# Shaping a minibinder against a hemerythrin-like protein

The target is a hemerythrin-like domain-containing protein from Chloroflexota.

Target sequence: MKATEILMEEHRVIERVLTALERAATRLSNGQEVYLRFFTGTTVFIKNFADGCHHQKEEGILFPAMIENGLSKDAGPIAVMLAEHEEGRRLTQKMRQALERLQTTDASRSELVQNALSYVKLLRQHIYKEDNILFPMADKVIPVDQQQQILDAFMLVERDETGESVHEKYLGLAVRLEQECLR

Starting binder sequence: KKKKKKKKIKKIKKMIKQFEKFAKFMKKLIEEDGDEDDKELFLQVLEEIFEHLIEKIEKILKSLQ

A model of the two together, with the target as the first chain:
Amino acid sequence: MKATEILMEEHRVIERVLTALERAATRLSNGQEVYLRFFTGTTVFIKNFADGCHHQKEEGILFPAMIENGLSKDAGPIAVMLAEHEEGRRLTQKMRQALERLQTTDASRSELVQNALSYVKLLRQHIYKEDNILFPMADKVIPVDQQQQILDAFMLVERDETGESVHEKYLGLAVRLEQECLR
Amino acid sequence: KKKKKKKKIKKIKKMIKQFEKFAKFMKKLIEEDGDEDDKELFLQVLEEIFEHLIEKIEKILKSLQ
């Protein structure tokens, strides 16, 4: 399996959580009850899987390999993708802050909803651009003989301190988040 | 100071040239295999890259004042 195929499979899991988050945020904005545990679980998924594994592999391994093979760091799509990763981190940090404050003010509900929906919109477009532009470019510019080195490096990021698979753990969390959202 | 200014201008020129290479590459892809959805996506990405590039250039130019 190619490195970009691993990342695209992860996109499918992330998109499932984004749909659940969008539904929950919309319900909350309409005055419907949504368990705060759902939003807390979603921020854990985003921090540890979407950002801590998926984007870490992109920023630390894939994008450097693309730059080494001729793509511009500053004047091409990689610069835009990196900026969107930082904006995503900013939006999810605001979500976490709003969750801490929801125990004390209603204004934090609006902040949670706004940042959640902004994050969903950002990440859907981000994923679409990676799937259809960036990852095809990566497959074209990175020599085939570098593929195993990239895959080996991915494996190091994909294991936690106990040696357990990050994918298995956070796929399970994603399934639970979807189930909670449907209820 | 003059050498530092000249190095920054050279960096700007390099960034513009790299953007032009990418834009030509995407234009060629659109002309050969693109449909309307591909054209819209490529234009969106080019605009985003250009906006990001302008911001970086403005920051470099401010550092010369």

Nothing here comes from a binding experiment: every structure and every outcome is a prediction.

## Along the target's surface, from D74 to K129

In the first trial, the M15E variant of the binder loses much of its predicted affinity. In the starting design, M15 sits on the binder's first helix and just grazes D74 and A75 in a target loop. With glutamate there, the binder cannot be placed reliably on the target, so there are no new contacts to inspect. A negative charge beside the acidic D74 is a plausible cause. The starting design remains the reference, the best design so far, on which each trial builds.

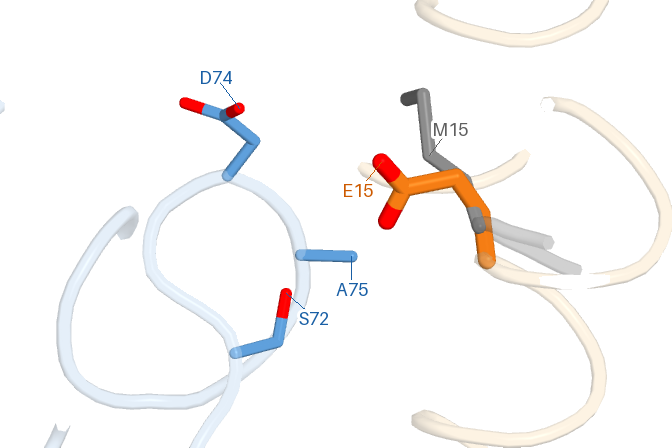
M15E beside target S72, D74 and A75, with the old side chain in gray, the new one in orange and target residues in blue. Throughout, dashed lines are the polar contacts of just the one model drawn; the discussion ignores those that don't recur across predictions.

Combining F22L with I49L greatly weakens predicted binding. In the reference, F22 on the binder's first helix rests against target P77 and M137, while I49 on its second helix covers target G76, P77 and V80. The variant has no dependable bound arrangement. Both substitutions keep the side chains hydrophobic, which suggests that shape matters around P77, but this trial cannot divide the blame between them.

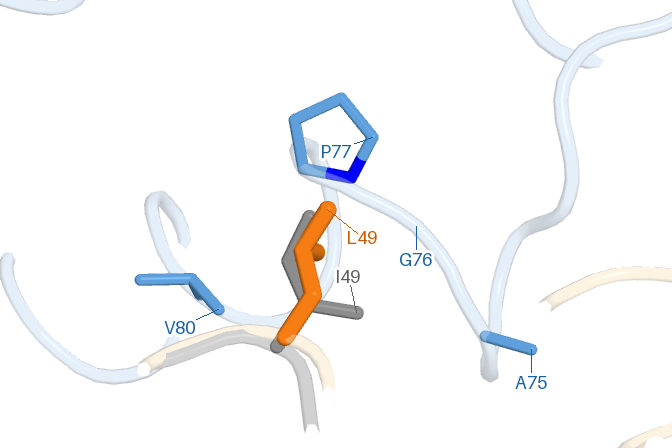
I49L near target A75, G76, P77 and V80, with the variant laid onto the earlier design's pose.

Carrying F19V and E48K, the binder forms a predicted interaction far weaker than that of the reference. Binder F19 only brushes target A75, whereas binder E48 makes a salt bridge with target K129 and lies near the target's like-charged E84. How the variant docks is uncertain. Lysine might suit E84, but it would turn attraction to K129 into repulsion. That could explain the loss, although F19V may contribute.

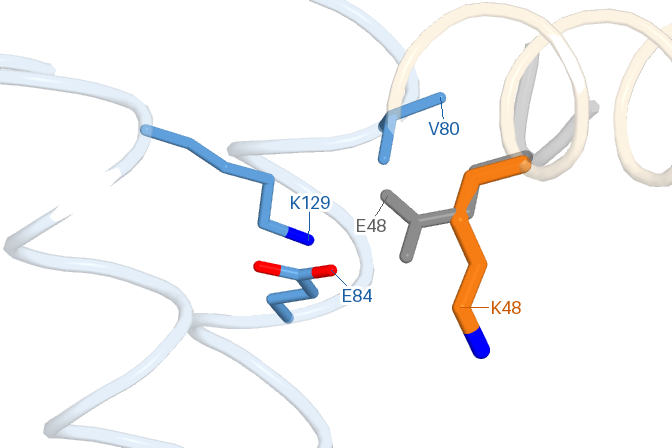
E48K with target V80, E84 and K129.

## The edge near target N132

D38L renders the binder more potent at binding the target, according to the prediction. D38, on the binder's second helix, has no lasting partner, while leucine in its place packs against target N132. An uncharged side chain is easier to withdraw from water, which probably helps extend the contact surface here. D38L is carried forward in the new reference.

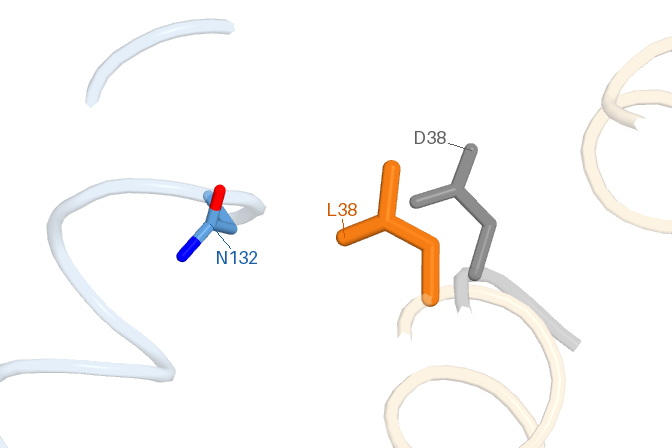
D38L beside target N132.

## Around target S72, A75 and P77

The F19L variant keeps about the same predicted affinity. Leucine, like phenylalanine, only skims target A75. Nearby contacts shuffle: binder M15 moves from target D74 toward A75, binder Q18 shifts its hydrogen bond to the backbone of target S72, and binder F22 takes over from F42 against target I133. The aromatic ring at position 19 seems dispensable, and the reference stays as it is.

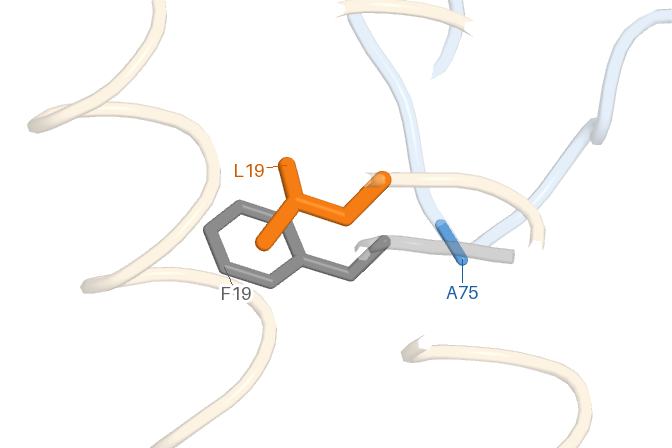
F19L beside target A75.

I49G sharply weakens modelled binding. The binder's isoleucine lies across target G76, P77 and V80, but glycine makes only glancing contact with G76 and V80 and loses P77. Removing the side chain probably leaves a hollow in the interface, and glycine may also loosen the second helix. The reference keeps I49.

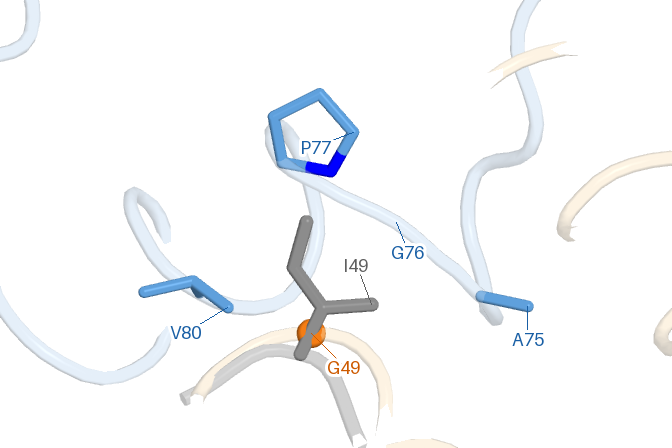
I49G facing target A75, G76, P77 and V80.

With F22L as its only new substitution, the binder forms a computed interaction weaker than that of the reference. Leucine still meets target P77 but no longer reaches M137, so the larger ring appears useful for bridging the two. F22L may therefore account for some of the earlier loss alongside I49L. The binder retains F22.

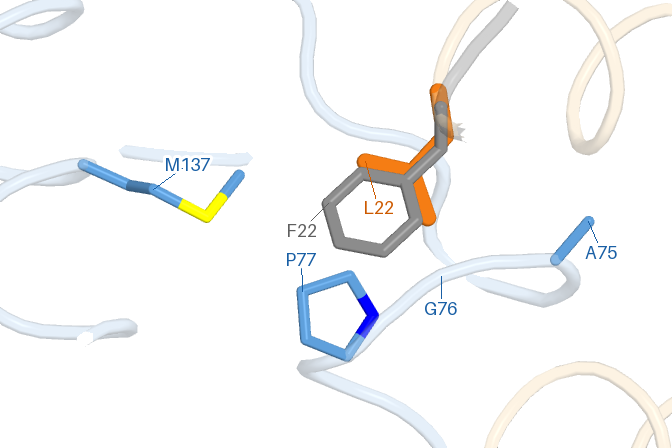
F22L with target A75, G76, P77 and M137.

Q18Y leaves the binder neither clearly more nor less potent in the prediction. Binder Q18 lies against target S72 and hydrogen-bonds to it. Tyrosine spreads over target L71, S72 and A75 and bonds to the backbone of S72, while binder M15 gains contact with A75. The broader contact brings no evident benefit, and the substitution is not adopted.

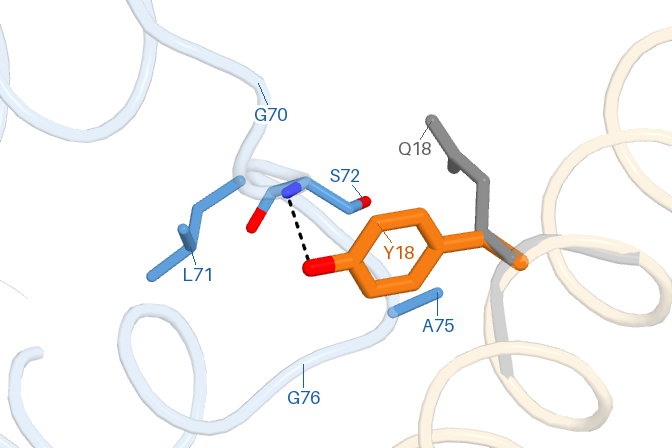
Q18Y alongside target G70, L71, S72, A75 and G76.

## The target helix bearing Q125 and Y128

The variant with F19V and Q44M roughly holds its predicted affinity, so the reference is unchanged. Valine at binder position 19 still grazes target A75. At position 44, a glutamine that lightly touches target Q125 and K129 gives way to a methionine that settles against Q125. Elsewhere, contacts shift much as with F19L, though binder Q18 simply loses its hydrogen bond to target S72. Tolerance of F19V here points toward E48K as the cause of the earlier loss, but neither substitution is tested alone.

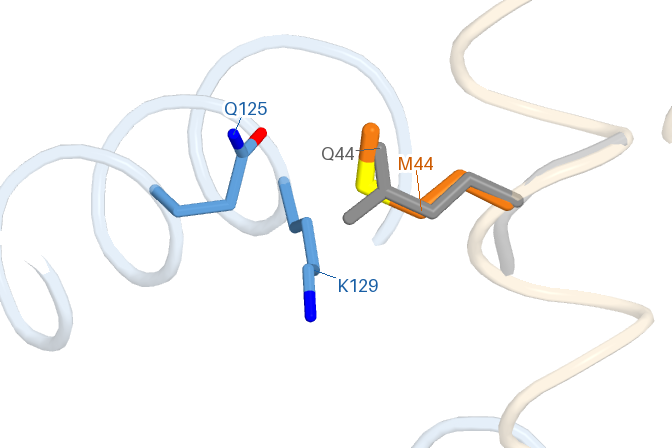
Q44M near target Q125 and K129.

L41E severely weakens predicted binding. Binder L41 nestles among target Y128, K129 and I133. Glutamate stays against Y128 and even hydrogen-bonds to it, but gives up the other two. The new bond apparently cannot repay the lost packing and the cost of putting a charge in a largely nonpolar spot. L41 stays.

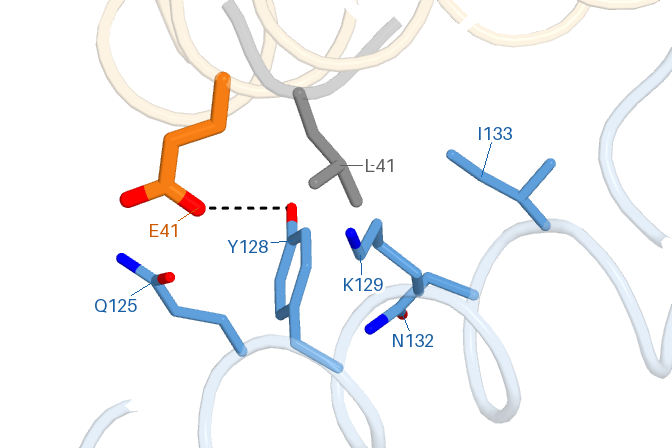
L41E among target Q125, Y128, K129, N132 and I133.

## The first helix and the target loop

Carrying K11N, the binder forms a modelled interaction that about matches that of the reference. Binder K11 makes only marginal contact with target D74, and asparagine has no consistent partner. Despite their opposite charges, K11 and D74 seem to contribute little as a pair. The substitution is not kept.

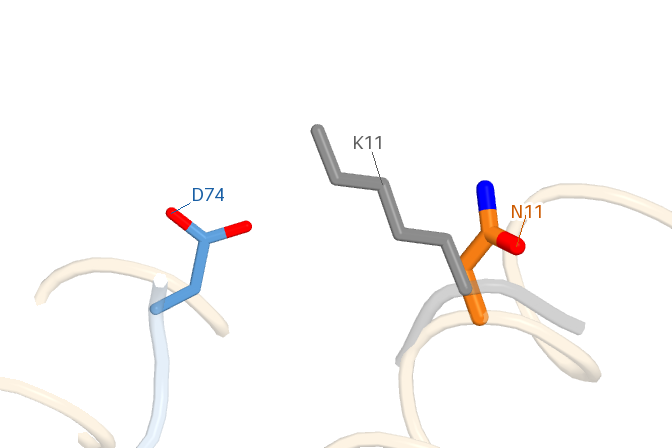
K11N with target D74.

Together, Q18W and F19E render the binder far less potent in the prediction, and both are dropped. Tryptophan leans on target L71 and S72 without the glutamine's hydrogen bond. Glutamate at binder position 19 brushes target G76 instead of A75, and binder M15 loses contact with target D74. Since leucine and valine are tolerated at 19 and tyrosine at 18, the new charge is a reasonable suspect, but the tryptophan could also be responsible.

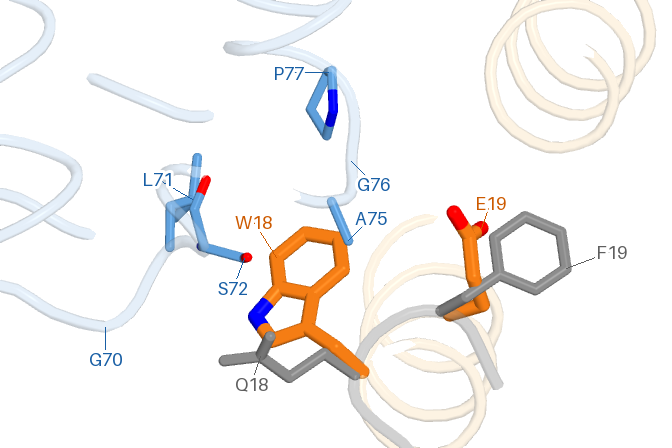
Q18W and F19E near target L71, S72, A75, G76 and P77.

## The second helix and the patch around target V80

The V45M variant gains predicted affinity. Binder V45 contacts target K129 and I133. Methionine keeps both and also reaches target P77, V80 and M81. Its longer, flexible side chain appears to fill space between two target helices that valine cannot span. V45M joins D38L in the reference.

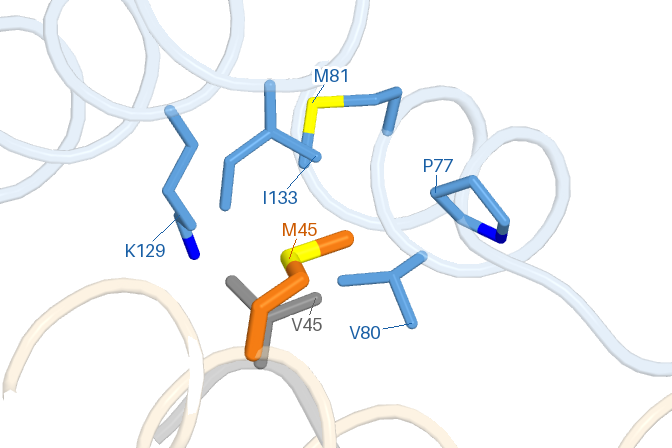
V45M among target P77, V80, M81, K129 and I133.

Pairing Q18E with I49V improves computed binding, and both enter the reference. Binder E18 preserves the packing and hydrogen bond with target S72, and binder V49 still covers target G76, P77 and V80. The one added contact is between binder H52 and target V80. A smaller residue at 49 might let its neighbours settle closer, but the contacts do not clearly explain the gain, and neither substitution can claim it alone.

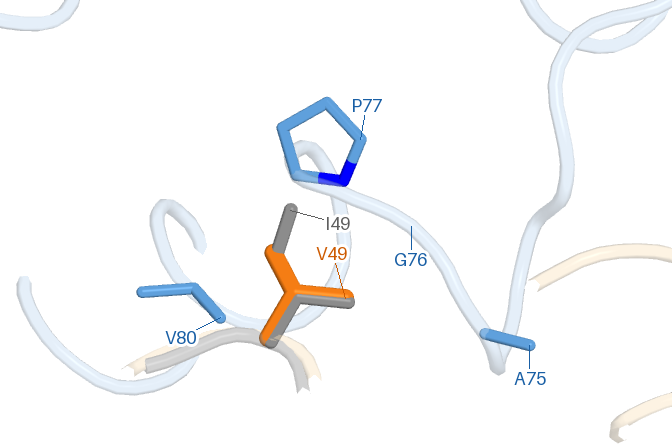
I49V facing target A75, G76, P77 and V80.

With E48D, the binder forms a predicted interaction on a par with that of the reference. Aspartate keeps the salt bridge to target K129 and remains near target E84. It picks up contact with target V80 as binder M45 loses it, and binder Q44 gives up a hydrogen bond to target Q125. Either acidic side chain seems to serve, and the reference keeps E48.

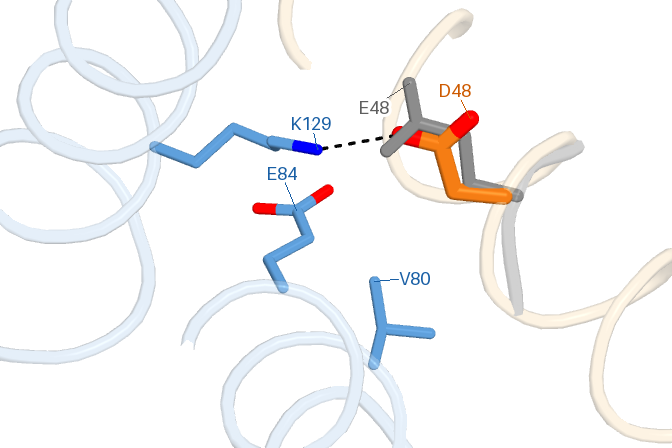
E48D with target V80, E84 and K129.

L43Q makes the binder neither noticeably more nor less potent, as modelled. Neither leucine nor glutamine at this binder position maintains contact with the target, which probably explains why the added polarity matters so little. The reference is unchanged.

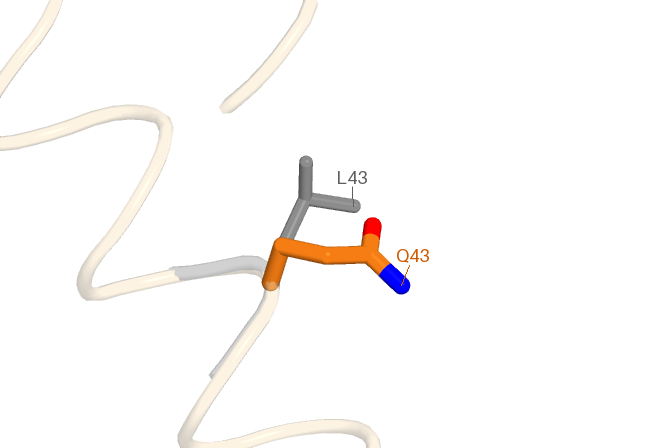
L43Q on the binder, with no target residue close enough to be drawn.

## The whole interface

The best design overall carries Q18E, D38L, V45M and I49V. It is predicted to bind far better than the starting design, and its interface is modelled with confidence.

Final binder sequence: KKKKKKKKIKKIKKMIKEFEKFAKFMKKLIEEDGDEDLKELFLQMLEEVFEHLIEKIEKILKSLQ

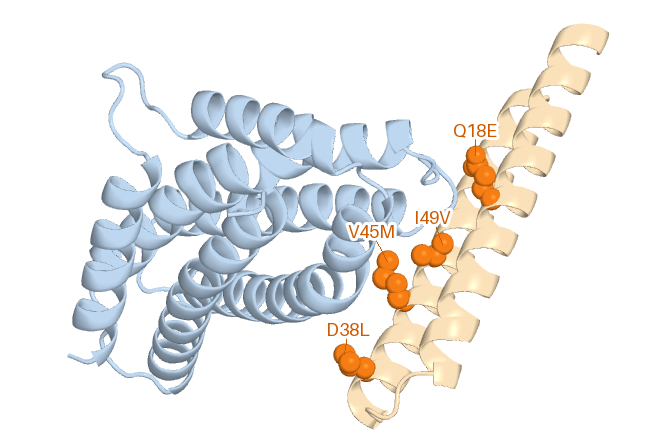
The final complex, with the target in pale blue, the binder in pale orange and side chains that differ from the start as orange spheres.

The predictions favor a binder that lays well-fitted hydrophobic side chains across two target helices. That means phenylalanine at binder position 22 to bridge target P77 and M137, leucine at 41 against target Y128, K129 and I133, and methionine at 45 to reach from target I133 to V80 and M81. Position 49 suits a branched side chain, valine or isoleucine, over target G76, P77 and V80. Leucine at 38 extends the surface to target N132.

Around that core, the favored designs keep an acidic residue at binder position 48 for target K129, a hydrogen-bonding residue at 18 for target S72, and nonpolar residues at 15 and 19. Binder positions 11, 43 and 44 appear more forgiving. The predictions argue against glutamate at 15 or 41, glycine at 49 and leucine at 22. Less certainly, because they appear only in paired substitutions, they also disfavor lysine at 48 and the combination of tryptophan at 18 with glutamate at 19.